# Mutations in a minibinder against A-type ATP synthase subunit F

The target is A-type ATP synthase subunit F from the Asgard group.

Target sequence: MVGDKIAVIGDRDTVVGFRMAGVSETAVPTGPDETEDALKHYFRDPDIGLIVITEPLAKTVEKTILELSQVPVPVIMLIPDRNGSTGAYESVLRELVRRAVGLEIDI

Starting binder sequence: EEAEGFLRAMRIAERFLGRLAANPARRVQARAIAENFYFYAIRFALGSDDPEDVREVLDLATDLYERYVINN

This is the structural model for those sequences.
């Protein structure tokens, strides 16, 4: 297997699902400080090419995500937890697309 | 470089998305990952002047989108 890995930051249910799918780098933070620490830890890890974070946790560290997303690698993705989307990942994606084209694009 | 990083991230995802989506309770999350790559691919294409890189990125992102958003 090539050296590029994924990290998943989420609630316990999400992390269990990803670990069953073969993901070994996971964190279940309990608040904004722990979420930021996990995000920065994986961001600085040269073996991590993809960071996935659930929307509820991402919302508590949104400024940090936008700052870290200024570089293309690692890719930082927001996903819903099992209870469904709150719309946060669409908002981040819309902002990134808007900056690229100068238009607001409805998702 | 930038295209290489996106392609690697998508190939990383390709290794686990099938197993994730095989559980019906996790299909929403697999779908979201494929959707994210599709929108990242659009952003990359809008900012890139390398048509071969654009084609490679869009081809893989579209394949994941078809498999996990359309056909999931």
């Amino acid at each position: 297997m090539v050296g590029d890995k994924i990290a998943v930051i989420g609630d316990r249910d999400t992390v269990v699902g990803f670990r069953m799918a073969g993901v070994s780098e996971t964190a279940v933070p309990t608040g904004p400080d722990e979420t930021e620490d996990a995000l920065k830890h994986y961001f600085r890890d040269p073996d991590i090419g993809l960071i996935v974070i659930t929307e509820p946790l991402a919302k508590t560290v949104e400024k940090t995500i936008l700052e870290l997303s200024q570089v293309p690698v690692p890719v930082i993705m927001l996903i819903p937890d099992r209870n469904g989307s709150t719309g946060a990942y669409e908002s981040v994606l819309r902002e990134l697309v808007r900056r690229a084209v100068g238009l607001e694009i409805d998702i | 470089e930038e295209a290489e990083g996106f392609l690697r991230a998508m190939r990383i995802a390709e290794r686990f998305l099938g197993r994730l989506a095989a559980n019906p309770a996790r299909r929403v999350q697999a779908r979201a990952i494929a959707e994210n790559f599709y929108f990242y691919a659009i952003r990359f294409a809008l900012g890139s002047d390398d048509p071969e890189d654009v084609r490679e990125v869009l081809d893989l992102a579209t394949d994941l989108y078809e498999r996990y958003v359309i056909n999931n």

All structures and outcomes here are computed predictions; none has been measured.

1. We begin with F16→V in the binder's first helix, where the phenylalanine lies against target I6 and F18. Predicted affinity is essentially unchanged, so we keep the starting design. Valine reaches both residues and also target V23, which suggests that a smaller hydrophobic side chain can serve this patch.

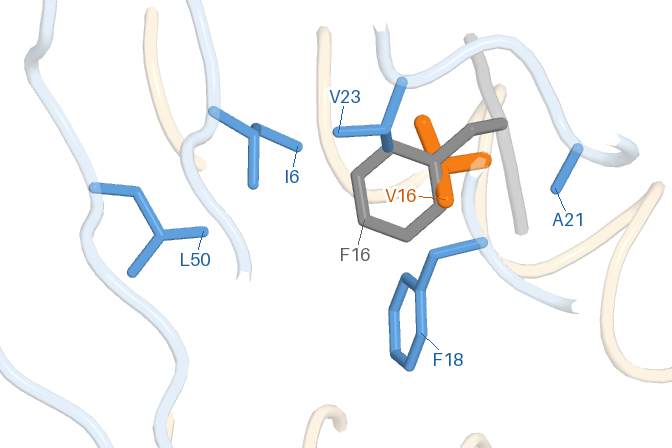
F16→V beside target I6, F18, A21, V23 and L50, with the old side chain gray, the new one orange and target residues blue. Only one of the repeated predictions is pictured each time, with dashes for its possible hydrogen bonds; some don't hold up in repeat predictions, and the text doesn't count them.

2. N36→F and F39→M come together in the second helix. N36 touches target M77 and hydrogen-bonds to the backbone of L78, while F39 rests on target L93. Modelled binding is, tentatively, about the same, and neither mutation is kept. The pose shifts: F36 meets target V75 and M77, M39 has no steady partner, and binder Y40 loses its hydrogen bond to the target's I76 backbone. New packing may offset these losses.

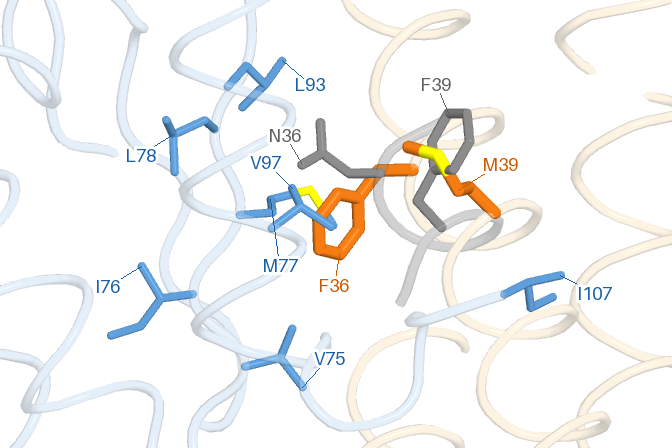
N36→F and F39→M, with target V75, I76, M77, L78 and L93.

3. This step pairs R26→K with I33→Y. In the binder's loop, R26 makes a salt bridge and a backbone hydrogen bond with target D13 and touches G17 and R82; I33, in the second helix, sits on target F18 and M77. Predicted binding strength seems far lower than for the starting design, and both are dropped. The variant cannot be placed reliably. Tyrosine may be too large and polar for that hydrophobic site, but the two effects cannot be separated.

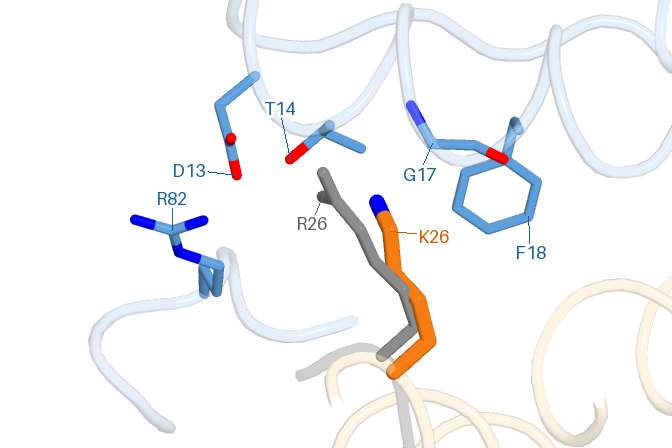
R26→K overlaid on the earlier pose, with target D13, T14, G17, F18 and R82.

4. A9→L changes a first-helix alanine that nestles against target L50 and V75. The prediction is that this is probably a much worse binder, so alanine stays. No dependable pose emerges to show why. The helix likely approaches the target so closely here that a methyl group fits and leucine does not.

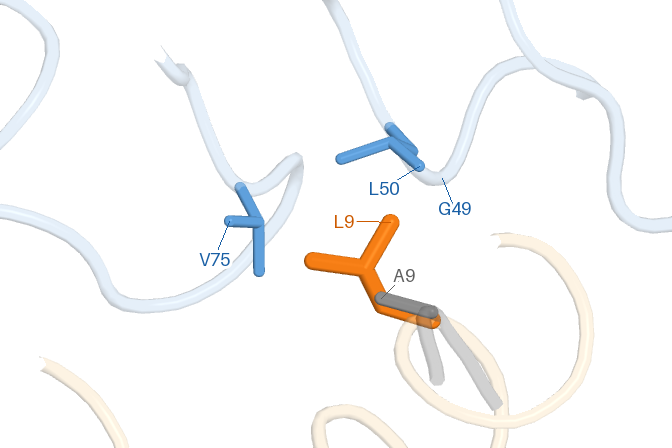
A9→L overlaid on the earlier pose, with target G49, L50 and V75.

5. E1→S replaces the binder's first residue, which has no steady contact with the target. Predicted affinity improves, and this becomes the best design so far. Serine makes no lasting contact either, so the contacts do not explain the gain.

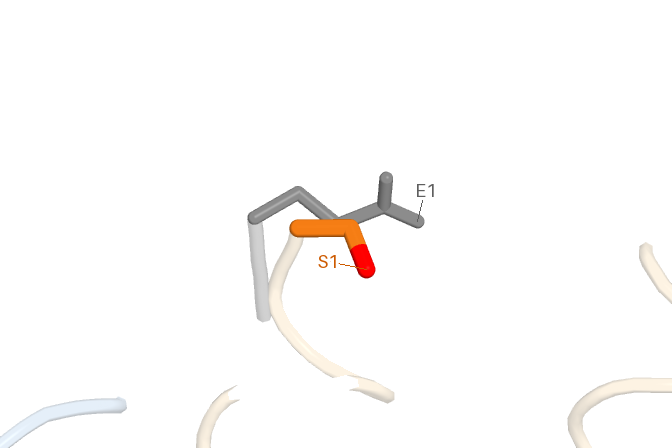
E1→S, with no target residue near enough to draw.

6. Next are F39→A and G47→T, both in the second helix. F39 leans on target L93 and I107, whereas G47 has no regular partner. Computed binding is tentatively improved, and both are carried forward. A39 still touches target L93 and T47 reaches target A100, although binder F6 comes away from target V75 and binder Y40 from target M77. The added contact could help, as could losing a flexible glycine from a helix, but neither mutation is tested alone.

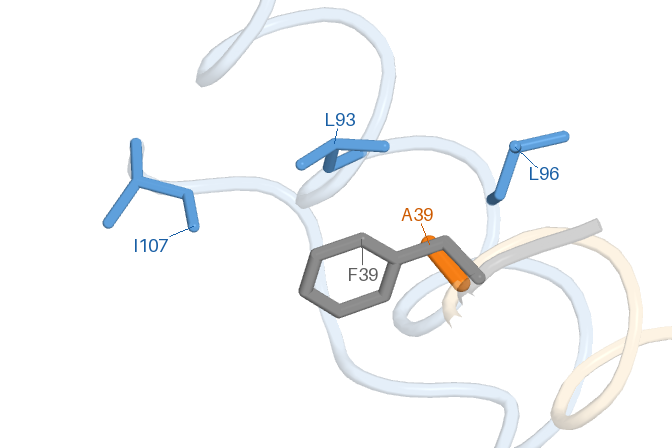
F39→A, with target L93, L96 and I107.

7. Q29→I alters a second-helix glutamine that hydrogen-bonds to target T14 and the P80 backbone while lying against I79. Predicted binding strength seems far below that of the best design so far, and glutamine is retained. The variant has no trustworthy pose. Isoleucine's side chain cannot make hydrogen bonds, so it plausibly leaves the target's polar groups here without a partner.

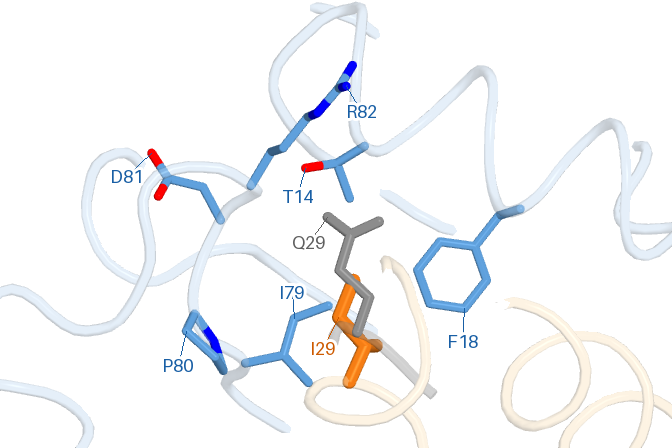
Q29→I, with target T14, F18, I79, P80, D81 and R82.

8. N36→S shortens the residue that touches target M77 and bonds to the L78 backbone. This is predicted to be a probably neutral change and is not kept. Serine holds the M77 contact without the hydrogen bond, and binder A32 loses touch with target I79. As in step 2, that bond appears dispensable.

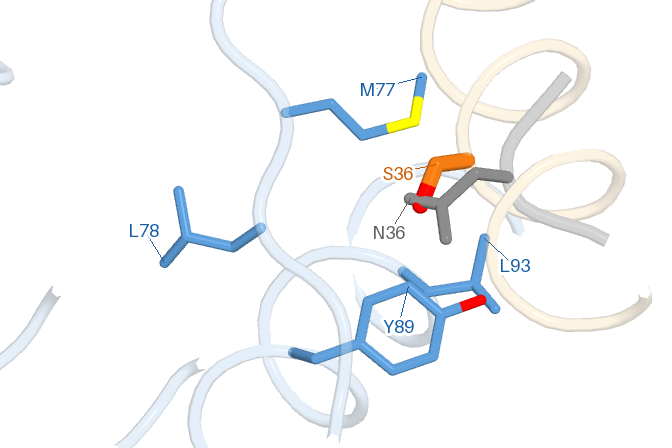
N36→S, with target M77, L78, Y89 and L93.

9. Y40→R replaces a second-helix tyrosine that by now only grazes target L96. Computed affinity rises, making this the best design so far. Arginine hydrogen-bonds to the backbone of target I76, as tyrosine did in the starting design. Elsewhere, binder Q29 gains contact with target D81, and binder R26 meets the like-charged target R82. A long, flexible hydrogen-bond donor probably reaches the target's strand more easily in this pose.

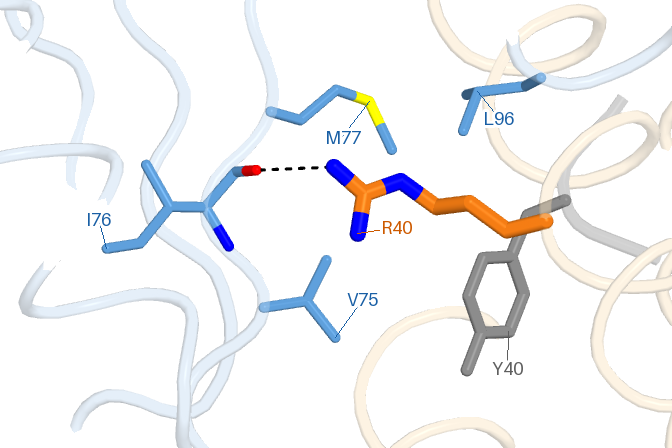
Y40→R, with target V75, I76, M77 and L96.

10. R19→F puts a ring where a first-helix arginine rests on target A21. Predicted binding is, tentatively, much reduced, and arginine stays. Phenylalanine touches target M20 and A21, and binder I33, R40 and R43 gain contacts. However, binder F16, L20 and R26 lose their packing against target V23, A21 and D13, respectively. The rigid ring may unsettle the fit of its neighbours.

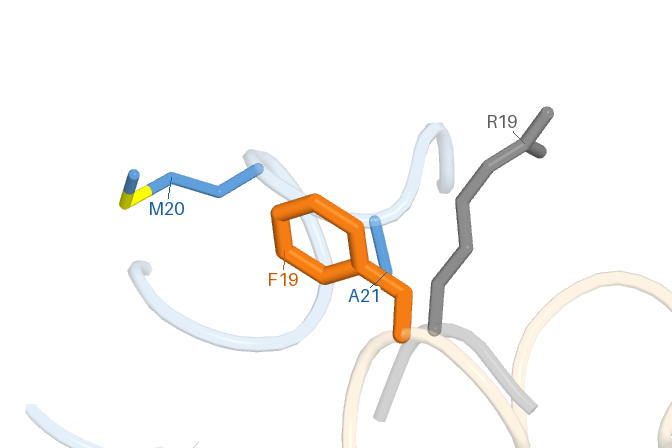
R19→F, with target M20 and A21.

11. L46→G removes a second-helix side chain that currently has no stable target contact. Modelled binding strength seems level with the best design so far, which keeps its leucine. Glycine finds no partner either, and binder I42 loses contact with target A100. This edge of the interface apparently depends little on the leucine.

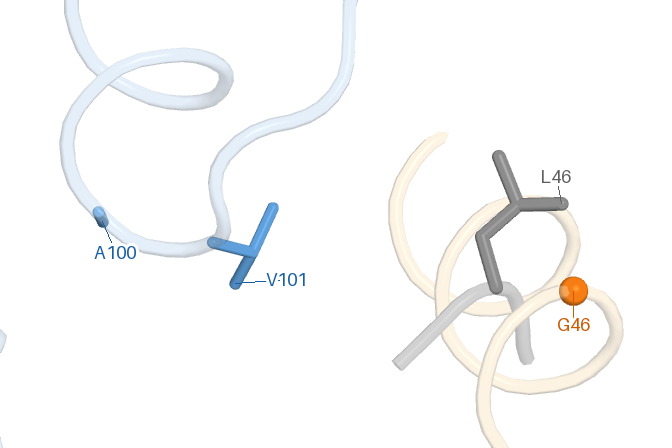
L46→G, with target A100 and V101.

12. R43→K exchanges one positive residue for another in the second helix, where arginine makes no consistent target contact. The computed result is probably neutral, so arginine remains. Lysine does reach target A100, but such a peripheral contact seems to add little.

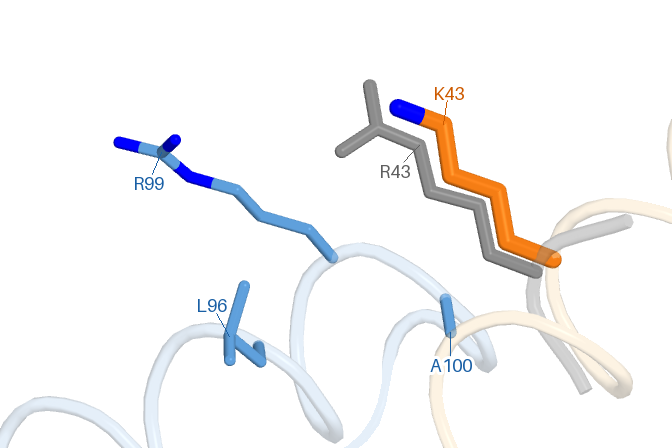
R43→K, with target L96, R99 and A100.

13. F16→W enlarges the ring that now sits among target I6, F18, V23 and L50. Predicted affinity falls sharply, and the mutation is discarded. Tryptophan keeps target I6, F18 and V23 but trades L50 for A21, while binder I33 gains target I79. Since valine was tolerated, the likely explanation is an upper size limit in this hydrophobic pocket.

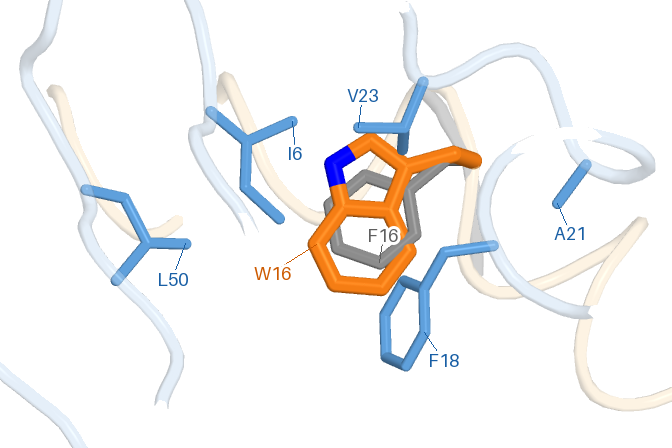
F16→W, with target I6, F18, A21, V23 and L50.

14. Q29→S revisits the glutamine, which bonds to target T14 and the P80 backbone and now touches I79, D81 and R82. Modelled binding is tentatively reduced, so glutamine stays. Serine contacts only target F18; binder F16 also loses target V23, and binder R26 loses its packing with target R82. Taken with step 7, this suggests that the position needs both reach and hydrogen-bonding ability.

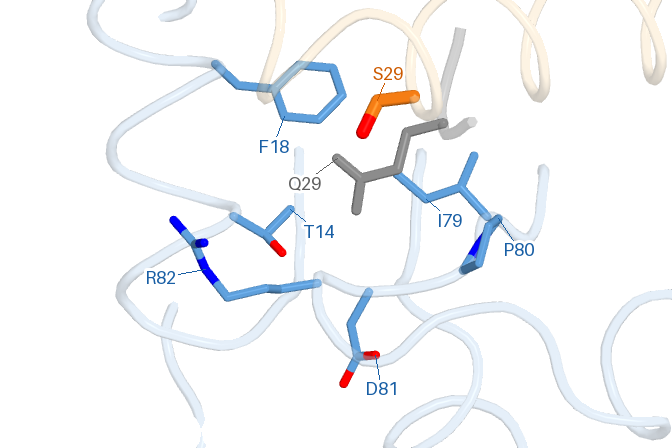
Q29→S, with target T14, F18, I79, P80, D81 and R82.

15. R15→H and R19→I change two first-helix arginines. R15 hydrogen-bonds to the backbone of target D4, and R19 lies against target A21. Predicted binding strength seems lower than for the best design so far, and neither is kept. H15 has no steady contact, while I19 still touches target A21. The lost hydrogen bond is a plausible cause, although step 10 suggests that position 19 could also contribute.

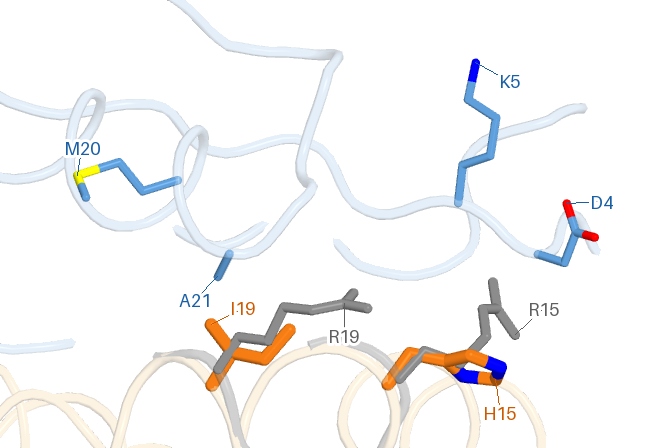
R19→I and R15→H, with target D4, K5, M20 and A21.

16. A39→Y returns a ring to a position where alanine just brushes target L93, L96 and V97. By prediction this probably makes no real difference, and alanine stays. Tyrosine settles against target L93. Together with steps 2 and 6, this suggests that bulk here is tolerated but unnecessary.

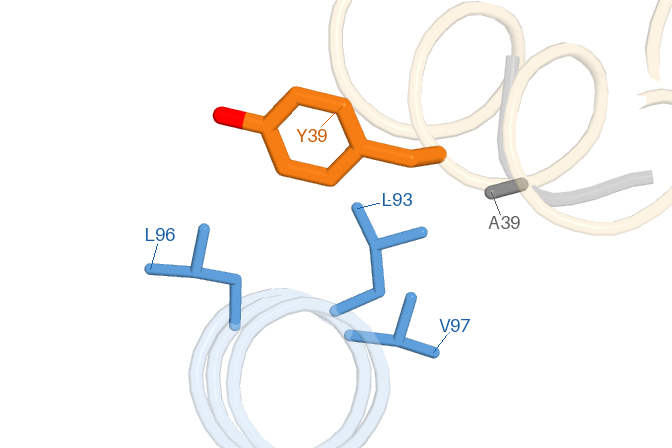
A39→Y, with target L93, L96 and V97.

17. F6→L comes with R26→M. F6, in the first helix, no longer has a steady contact. R26 keeps its salt bridge and backbone hydrogen bond with target D13, and touches G17 and the positively charged R82. Predicted affinity improves, and both mutations join the best design so far. L6 skims target V75, while M26 lies across target T14, G17 and F18. Binder R40 gains target V75, binder E2 loosens from target P72, and binder Q29 loses its bond to target T14 and its packing against D81. Replacing charge repulsion with hydrophobic packing may outweigh the lost salt bridge, though the credit cannot be assigned to methionine alone.

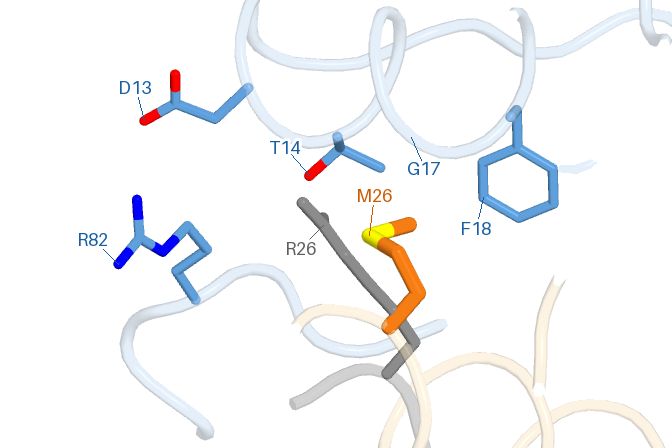
R26→M, with target D13, T14, G17, F18 and R82.

18. A32→L and F37→S both fall in the second helix, where A32 touches target P80 and F37 covers target L50 and M77. Computed binding is tentatively weaker, and both are dropped. L32 adds target E90, but S37 hardly reaches target M77. Binder R40 gains M77 as binder I33 loses it, and binder F16 loses target V23. Removing the ring probably leaves a gap in the hydrophobic centre, although the larger leucine may share the blame.

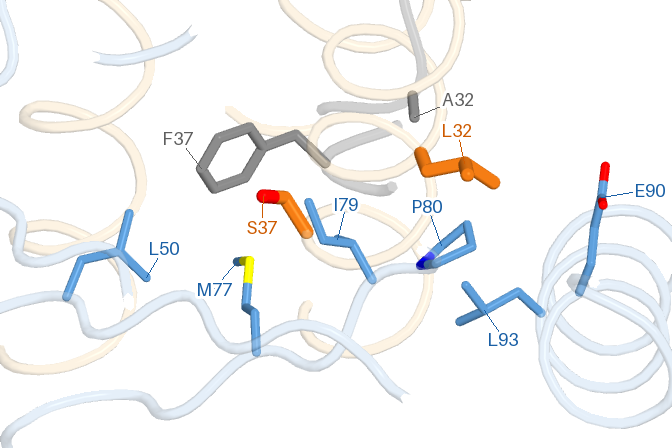
A32→L and F37→S, with target L50, M77, I79, P80, E90 and L93.

19. E2→D shortens a first-helix glutamate in only glancing contact with target P72. Predicted binding strength seems level with the best design so far, so glutamate stays. Aspartate keeps the same charge and the same faint contact, which presumably explains the similar result.

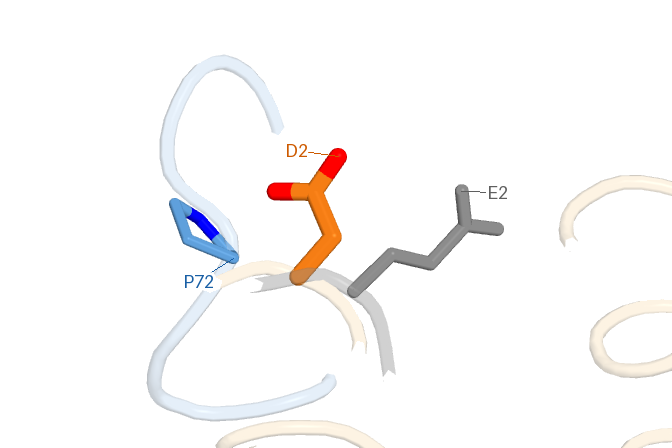
E2→D, with target P72.

The overall best is the design from step 17, carrying E1→S, F6→L, R26→M, F39→A, Y40→R and G47→T. It is predicted to bind far better than the starting design, and its interface is modelled with confidence.

Final binder sequence: SEAEGLLRAMRIAERFLGRLAANPAMRVQARAIAENFYARAIRFALTSDDPEDVREVLDLATDLYERYVINN

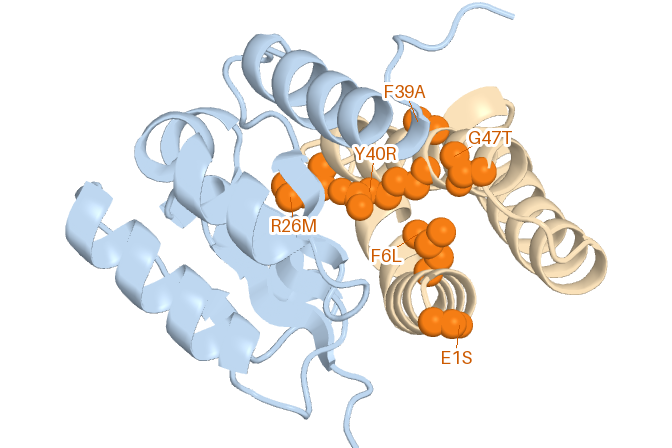
The final complex, with the target pale blue, the binder pale orange and side chains that differ from the start as orange spheres.

The predictions favor a closely fitted hydrophobic face over target I6, F18, L50, V75 and M77. Binder A9, I12, F16, L20, I33 and F37 supply it, although I12 and L20 were never varied. Position 9 should stay small, and position 16 accepts phenylalanine or valine. Isoleucine at 33, phenylalanine at 37 and methionine at 26 also appear preferred, but that evidence comes only from paired mutations.

Around this face, the predictions favor long polar side chains that hydrogen-bond to the target's backbone. In the final model, binder Q29 reaches target P80 and D81, while binder R15, R19 and R40 reach target D4, A21 and I76, respectively. Binder R8, also untested, does likewise with target G3 and P46. Binder positions 2, 36, 39, 43 and 46 tolerate the substitutions tried.

The clearest things to avoid are extra bulk at binder positions 9 and 16, phenylalanine at 19, and a short or nonpolar residue at 29. The paired steps also caution against histidine at 15, tyrosine at 33 and serine at 37. An added contact is not enough by itself: the predictions favor side chains that fit the available space and preserve the hydrophobic centre.